Client: My target is a bacterial SnoaL-like domain-containing protein: MPINLPRPIAAYFAADRADGEAVARCFTEDAVVQDEGRTHGGRPAIAAWKADASARYAYTSEPVAMDESDGRTVVTCHLAGDFPGSPVDLRFFFRLQGDKIASLEIIP

My starting antibody Fv, numbered sequentially along each chain, is: VH: QVQLQESGPGLVKPSQTLSLTCSFSGFSLSTSAIDVGWIRQPSGKGLEWLAHIYFNDDKYYNPSLKSRLTISKDTSKNQVSLKITSVTAADTAVYFCAHIKPFIGPYDYWGQGTLVTVSS VL: DIQMTQSTSSLSASVGDRVTITCRASQSIGYYLNWYQQKPGKAVKLLIYYIDNLQSGVPSRFSGSGSGTDYTLTISSLQQEDFATYFCQQLNGVPWTFGQGTKLEIK

Predicted structure:
Amino acid sequence: MPINLPRPIAAYFAADRADGEAVARCFTEDAVVQDEGRTHGGRPAIAAWKADASARYAYTSEPVAMDESDGRTVVTCHLAGDFPGSPVDLRFFFRLQGDKIASLEIIP
Amino acid sequence: QVQLQESGPGLVKPSQTLSLTCSFSGFSLSTSAIDVGWIRQPSGKGLEWLAHIYFNDDKYYNPSLKSRLTISKDTSKNQVSLKITSVTAADTAVYFCAHIKPFIGPYDYWGQGTLVTVSS
Amino acid sequence: DIQMTQSTSSLSASVGDRVTITCRASQSIGYYLNWYQQKPGKAVKLLIYYIDNLQSGVPSRFSGSGSGTDYTLTISSLQQEDFATYFCQQLNGVPWTFGQGTKLEIK
């Protein structure tokens, strides 16, 4: 059974299957993504970040759990694909602002 | 399993350029999305990050050394290279290349390291 | 730059002992703390990433904990093969800095 995601987060995962520009539009204009020890600020950088990830590996990202922690929605995602170390579970810490994502932090 | 091997000149004179290569087995840079870092360790001291090169050719350098570092990849030779210009005795170290763990970031596989000594 | 300090440079212990190695960051680094093991003549090995996640193939006697600026690596029952130098690393901000290492010696 798919988990019930808040609309901005559901939009993120839907856009993730499309392209990096669609992903970037899910974020506020000055949003920040922190992933792999790198920081990507603003929609152009976020679009590039997502485009690079999609070009690098063929993988799926499946939300499997959701929780709340300190004003952030925490989505556990199961990633599986052709990358070394597959499969892996990652926690996506979303901070929402209205109908958009203000920040995303991805850690195991 | 990813395996990495560093090679370098062993001995370099001050003011010269140090050139290092990292060779890979178990995968190909031309067909695989591989991210690589360089780290060094002076004798009896800690580890110092030098540079990263990512699949899309993005490059990150340690700011304290950025003006002297150049990282590049050659997919035809299946190698990643690091150059350090204007070397001094402070650049004497064991140099490691390492694979960057996909989606996570830390170094999950390291080469054995190669000693480089800077001496007149 | 974020400084990583391992206050103990060398530590002696016996097989079977519980060993704790500490690491302190000069500012808050949150989840972004990794541990590595270095043995003479062998490649450096990732042990633990993001505080408490064990890398594949690492024995369960290794564990990590901490938050903010203070982090620990624990070996619950020291084995002969655990003689090594242990390094922490922050992945919170460039430059990605390491501690100077703690050498674990078996009595």
């Amino acid at each position: 059974m798919p988990i019930n995601l808040p609309r901005p987060i559901a939009a993120y995962f839907a856009a993730d299957r499309a392209d990096g520009e669609a992903v970037a539009r899910c974020f506020t204009e000055d949003a920040v993504v922190q992933d792999e020890g790198r920081t990507h600020g603003g929609r152009p950088a976020i679009a590039a970040w997502k485009a690079d990830a999609s070009a690098r590996y063929a993988y799926t990202s499946e939300p499997v759990a959701m929780d709340e922690s300190d004003g952030r929605t925490v989505v556990t995602c199961h990633l599986a694909g052709d990358f070394p170390g597959s499969p892996v579970d990652l926690r996506f810490f979303f901070r929402l602002q209205g109908d958009k994502i203000a920040s995303l932090e991805i850690i195991p | 399993q990813v395996q990495l091997q560093e090679s370098g000149p062993g001995l370099v004179k001050p003011s010269q350029t140090l050139s290092l290569t990292c060779s890979f087995s178990g995968f190909s840079l031309s067909t695989s999305a591989i991210d690589v870092g360089w780290i060094r360790q002076p004798s009896g001291k800690g580890l110092e990050w030098l540079a990263h090169i990512y699949f899309n050719d993005d490059k990150y350098y340690n700011p304290s050394l950025k003006s002297r570092l150049t990282i590049s990849k050659d997919t035809s030779k299946n190698q990643v290279s690091l150059k350090i210009t204007s070397v001094t005795a402070a650049d004497t170290a064991v140099y490691f290349c390492a694979h960057i763990k996909p989606f996570i970031g830390p170094y999950d596989y390291w080469g054995q390291g190669t000693l480089v000594t800077v001496s007149s | 730059d974020i400084q990583m300090t391992q206050s103990t440079s060398s530590l002696s212990a016996s097989v079977g002992d519980r060993v704790t190695i500490t690491c302190r960051a000069s500012q808050s680094i949150g989840y972004y703390l990794n541990w590595y093991q270095q043995k003479p003549g062998k490649a450096v090995k990732l042990l633990i990433y993001y505080i408490d996640n064990l890398q594949s193939g690492v024995p369960s006697r290794f564990s990590g904990s901490g938050s903010g600026t203070d982090y620990t690596l624990t070996i619950s029952s020291l084995q002969q093969e655990d003689f090594a130098t242990y390094f922490c690393q922050q992945l919170n901000g460039v430059p990605w800095t390491f501690g100077q290492g703690t050498k674990l010696e078996i009595k």

Consultant: Every structure and outcome here is predicted rather than measured.

Client: Does VL Asn53→His with VL Leu91→Gln make the binder stick better?

Consultant: No, predicted binding stays roughly where it is. VL His53 still rests against target Pro108 and adds a hydrogen bond to its backbone, without evident benefit. Either residue at VL 91 only grazes target Glu36 and Gly37. The starting design remains the incumbent, the design each step builds on.

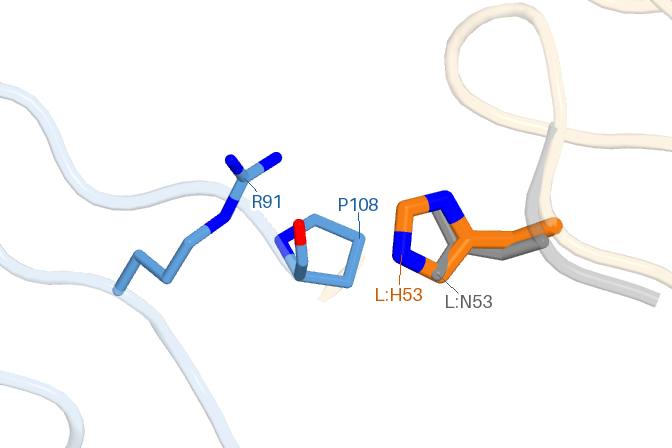
VL Asn53→His near target Arg91 and Pro108, with the old side chain gray, the new one orange and target residues blue. Each close-up shows one of several predicted models, with close polar atoms joined by dashes; the discussion ignores those that don't recur across predictions.

Client: With VH Ala33→Trp, Tyr54→Gln and Ile104→Trp, does it become less sticky?

Consultant: Yes, far less in the prediction, and no reliable pose emerges. In the incumbent, VH Ala33 nestles against target Arg56 and Tyr57, VH Tyr54 against target Arg38, and VH Ile104 against target Pro108. Bulky tryptophans may not fit, though no edit is isolated.

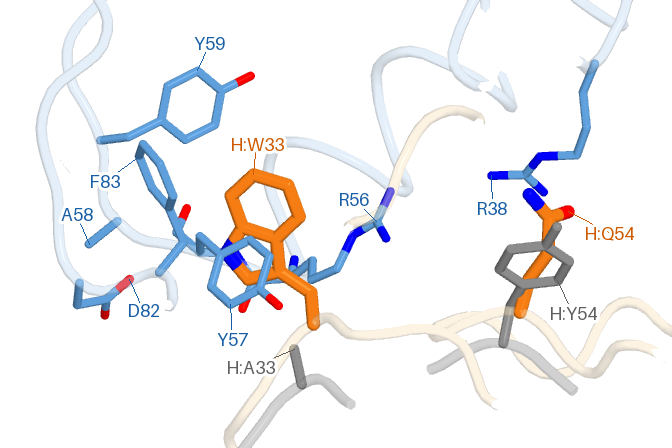
VH Ala33→Trp and Tyr54→Gln, overlaid on the earlier pose near target Arg38, Arg56 and Tyr57.

Client: Is VH Tyr60→Glu with VL Asn92→Arg worth synthesizing for tighter binding?

Consultant: Likely yes: predicted binding improves, making this the incumbent. VL Arg92 hydrogen-bonds to target Gln34, which the shorter asparagine hardly reaches. That may outweigh losing the VH Tyr60 ring's packing against target Arg38.

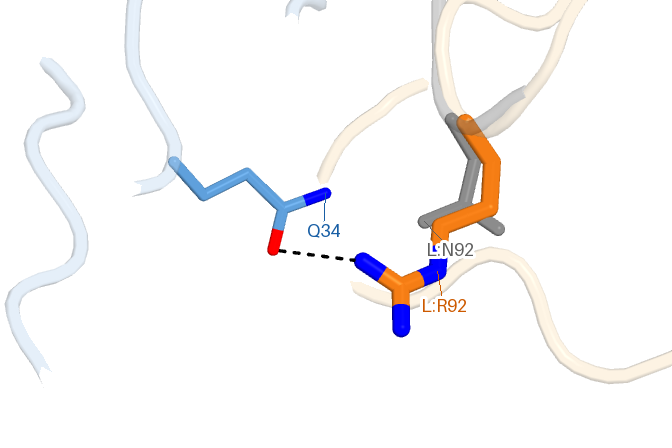
VL Asn92→Arg beside target Gln34.

Client: Do VH Phe27→Tyr, Ala33→Ser, Ile34→Leu and Asp58→Gly improve binding?

Consultant: No, predicted binding is far worse, with no dependable pose. Glycine removes VH Asp58's salt bridge to target Arg38, and serine might disturb VH Ala33's backbone hydrogen bonds with target Arg56 and Tyr57. The other two positions have little target contact to lose.

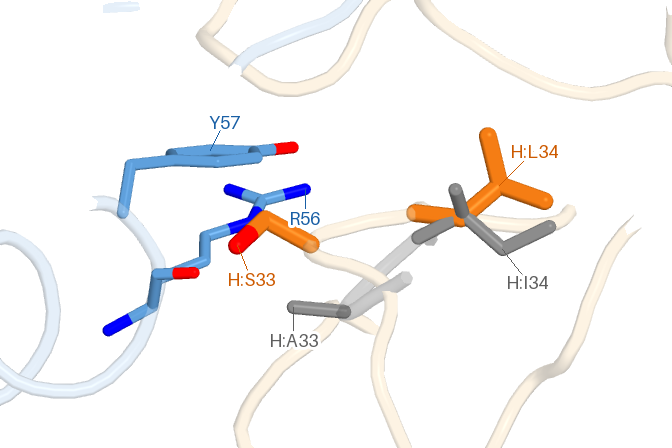
VH Ala33→Ser and Ile34→Leu, overlaid on the earlier pose near target Arg56 and Tyr57.

Client: Does VH Lys101→Ala with VL Asn53→His, Leu91→Phe and Arg92→Gly loosen the grip?

Consultant: No, the modelled grip tightens, and all four edits carry forward. VL His53 packs against target Pro108 and hydrogen-bonds to its backbone, while VL Phe91 covers target Gly37, whose lack of a side chain lets a ring approach. VL Gly92 gives up the bond to target Gln34, and VH 101 only brushes target Glu36 either way. The gain belongs to the combination.

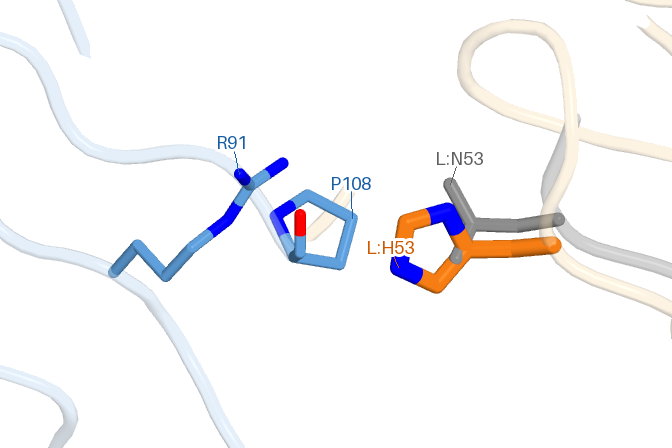
VL Asn53→His near target Arg91 and Pro108.

Client: Is VH Phe103→Asn with VL His53→Tyr worth making?

Consultant: No, it is expected to bind far worse, and its placement is uncertain. VH Phe103, in CDR-H3, sits among target Tyr57, Tyr59, Leu79, Phe83 and Leu90, a hydrophobic pocket that small, polar asparagine probably fills poorly. Replacing VL His53 also risks its bond to target Pro108.

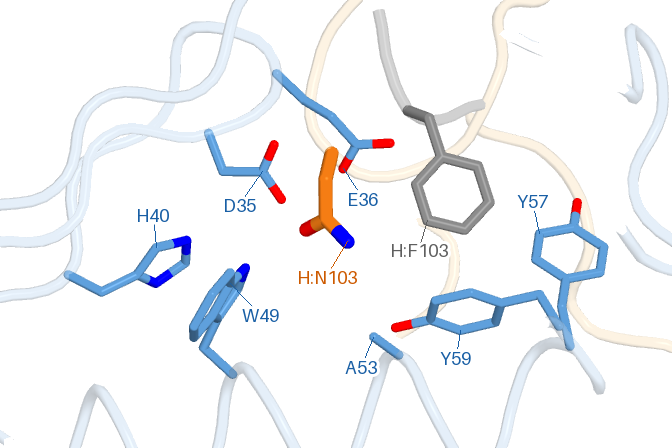
VH Phe103→Asn, overlaid on the earlier pose near target Glu36, Tyr57 and Tyr59.

Client: Do VH Phe27→Asn and Phe103→Tyr with VL Tyr31→Met and Tyr50→Phe help it stick?

Consultant: No, computed binding falls sharply. VH Tyr103 hydrogen-bonds to target Gly85's backbone but loses target Glu36, Tyr57, Tyr59 and Leu79, suggesting that its hydroxyl displaces the ring. VH Ile104 also leaves target Pro108. Both VL replacements keep their contacts, and VH 27 stays off the interface.

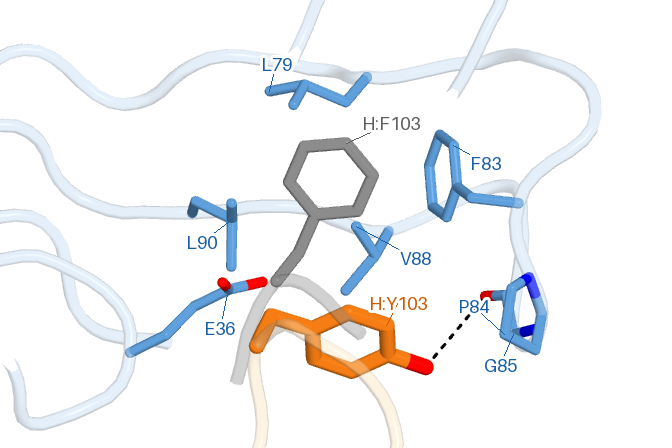
VH Phe103→Tyr near target Phe83, Gly85, Val88 and Leu90.

Client: With VH Tyr54→Gln and Pro102→Ile plus VL Tyr31→Trp and Tyr32→Leu, is binding weaker?

Consultant: Yes, much weaker by prediction. VL Leu32 loses tyrosine's hydrogen bond to target Glu105 and its packing there and against target Gln34 and Ile107. The binder shifts, breaking hydrogen bonds to target Asp52 and Arg56. VH Gln54, VH Ile102 and VL Trp31 all make new contacts, which evidently fail to compensate.

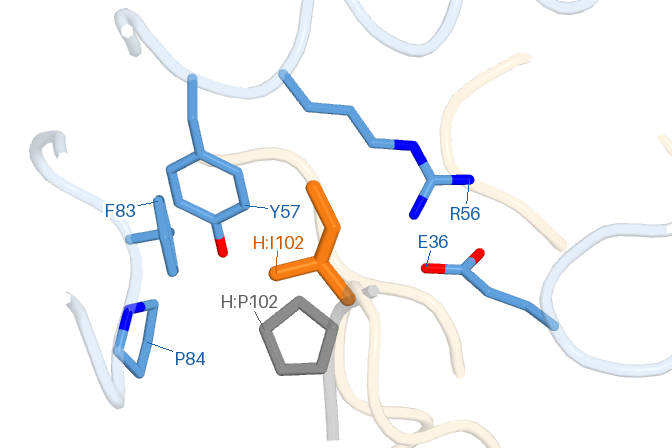
VH Pro102→Ile near target Arg56, Tyr57 and Phe83.

Client: Should I synthesize the variant with VL Phe91→Gln, Gly92→Arg and Val94→Ile?

Consultant: No, its predicted binding is far worse. VL Gln91 gives up the ring's packing on target Gly37, VL Arg92 merely skims target Gln34, and VL 94 makes no lasting contact either way. These small changes do not explain so large a drop.

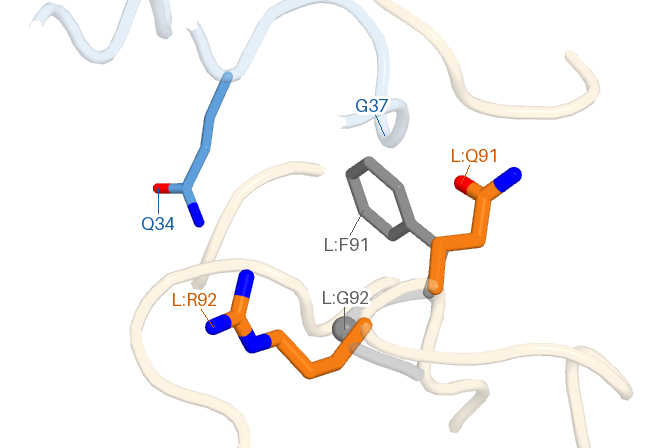
VL Phe91→Gln and Gly92→Arg near target Gln34 and Gly37.

Client: Do VH Ile34→Trp, Phe55→Asn and Pro102→Glu with VL His53→Tyr strengthen binding?

Consultant: No, modelled binding is much poorer, without a trustworthy pose. In the incumbent, VH Phe55 lies against target Asp52 and Arg56, and VH Pro102 against target Tyr57 and Pro84. Polar replacements may sacrifice that packing, and losing proline may loosen the loop, though the other edits could contribute.

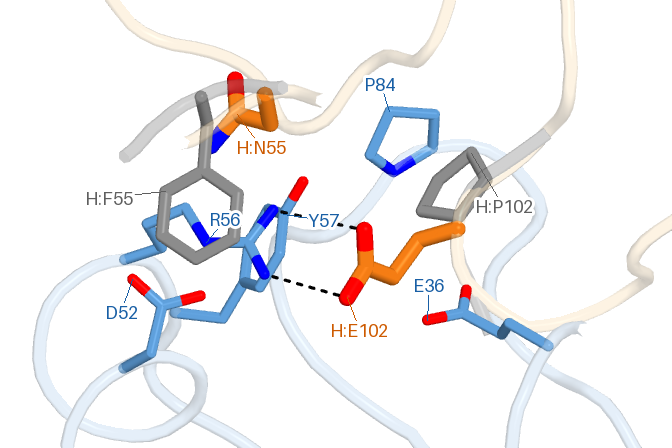
VH Pro102→Glu and Phe55→Asn near target Asp52, Arg56, Tyr57 and Pro84.

Client: Is it less sticky with VH Tyr54→Glu, Phe55→Tyr and Phe103→Asn plus VL Tyr50→Val?

Consultant: Yes, predicted binding drops steeply, and the pose is unresolved. This step again removes the pocket-filling VH Phe103, along with the rings that meet target Arg38, Ile107 and Pro108. Lost aromatic packing is a plausible cause.

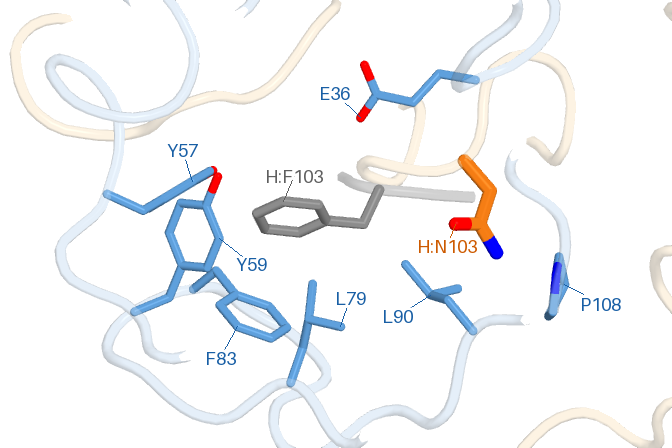
VH Phe103→Asn, overlaid on the earlier pose near target Tyr57, Tyr59, Leu79, Phe83 and Leu90.

Client: Are VH Asn56→Lys and Asp58→Trp with VL Tyr32→Arg and Phe91→Leu worth ordering?

Consultant: No, expect far worse binding, with no convincing pose. The edits replace the hydrogen-bond partners of target Asp52 and Glu105, the salt-bridge partner of target Arg38 and the ring over target Gly37. Offering positive charges to those target acids is apparently not enough.

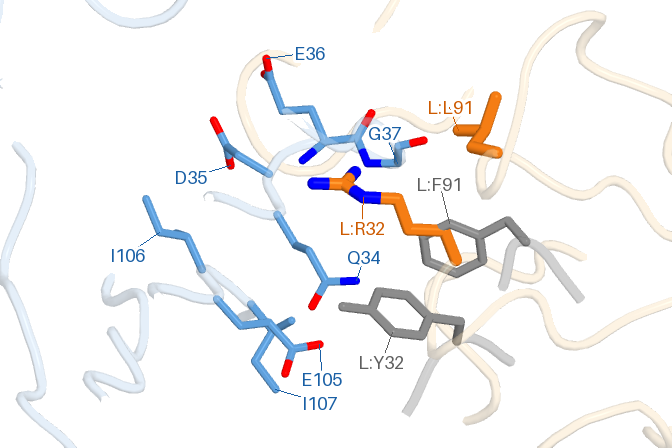
VL Tyr32→Arg and Phe91→Leu near target Gln34, Gly37, Glu105 and Ile107.

Client: Does VH Pro106→Val with VL Phe91→Gln and Gly92→Arg make it stick better?

Consultant: Yes, predicted binding improves, and this becomes the incumbent. VL Arg92 hydrogen-bonds to target Gln34 and forms a salt bridge with target Glu105. VL Tyr31 gains packing on target Phe93, while VL Gln91 makes only glancing contact. The same VL pair fares badly alongside VL Val94→Ile, so context matters. VH 106 has no stable target contact before or after; valine may act through loop shape.

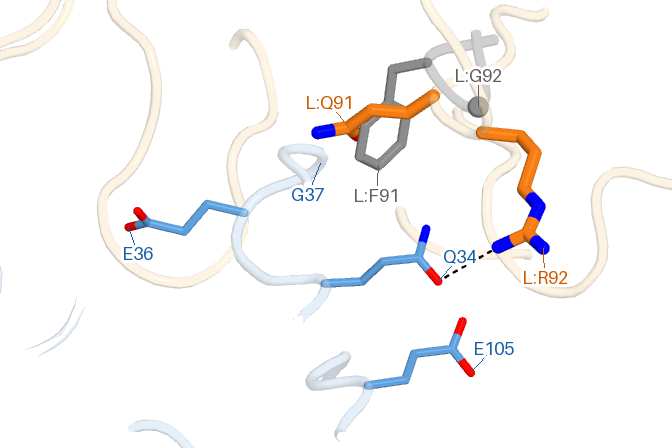
VL Phe91→Gln and Gly92→Arg near target Gln34, Glu36, Gly37 and Glu105.

Client: Does VH Ala101→Gly with VL His53→Asn and Gln91→Phe weaken its hold?

Consultant: Yes, greatly in the prediction, leaving no reliable pose. VL His53's packing on target Pro108 is at stake, while the other two positions scarcely meet the target. Both VL replacements appear in earlier incumbents, so glycine's flexibility in CDR-H3 is a suspect, though unproven.

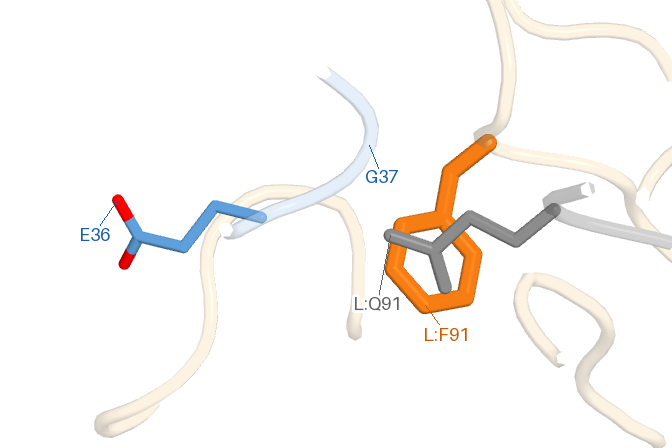
VL Gln91→Phe near target Glu36 and Gly37.

Client: Is VH Asp35→Ala with VL Trp96→Leu worth synthesizing?

Consultant: No, it is predicted to bind worse. Alanine relieves a like-charge encounter with target Glu36 but removes the salt bridge to target Arg56, which may matter more. VH Ala33's backbone hydrogen bonds and VH Phe103's contact with target Leu90 also disappear, and VL Leu96 loses a faint touch on target Gly37.

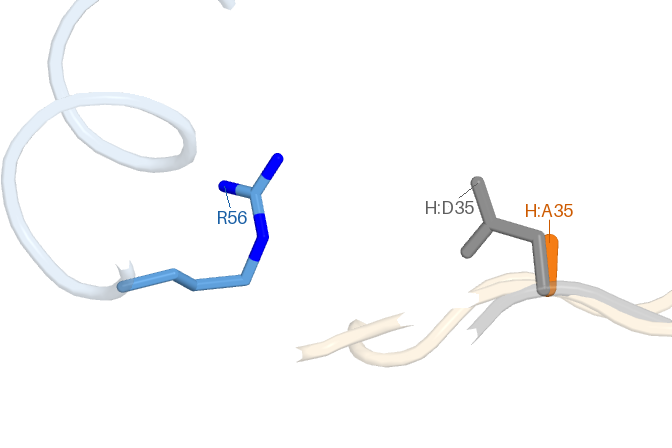
VH Asp35→Ala beside target Arg56.

Client: Which design comes out best?

Consultant: The incumbent, carrying VH Tyr60→Glu, Lys101→Ala and Pro106→Val with VL Asn53→His, Leu91→Gln and Asn92→Arg. It has a confidently modelled interface and is predicted to bind far better than the start: VH: QVQLQESGPGLVKPSQTLSLTCSFSGFSLSTSAIDVGWIRQPSGKGLEWLAHIYFNDDKEYNPSLKSRLTISKDTSKNQVSLKITSVTAADTAVYFCAHIAPFIGVYDYWGQGTLVTVSS VL: DIQMTQSTSSLSASVGDRVTITCRASQSIGYYLNWYQQKPGKAVKLLIYYIDHLQSGVPSRFSGSGSGTDYTLTISSLQQEDFATYFCQQQRGVPWTFGQGTKLEIK

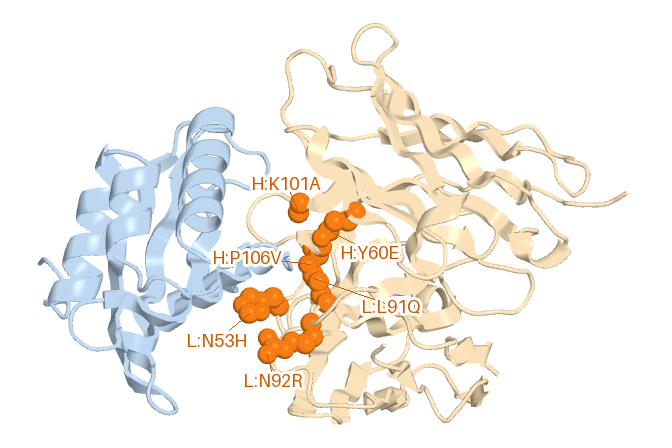
The final complex, with the target pale blue, the binder pale orange and side chains that differ from the start as orange spheres.

Client: What does this target want from a binder?

Consultant: The predictions favor phenylalanine at VH 103 in the hydrophobic pocket, flanked by VH Pro102 and Ile104. They favor small VH Ala33 beside target Arg56 and Tyr57, acids at VH 35 and 58 facing target Arg56 and Arg38, rings at VH 54 and 55, and VH Asn56 bonding to target Asp52.

On VL, they favor Tyr31, Tyr49, Tyr50 and His53 over the target's Phe93, Ile107 and Pro108 patch. Target Glu105 pairs with VL Tyr32 and, in a suitable context, VL Arg92.

They disfavor polar groups at VH 103, added bulk at VH 33 and removal of the VH salt bridges. Because every step combines edits, each of these preferences is an inference.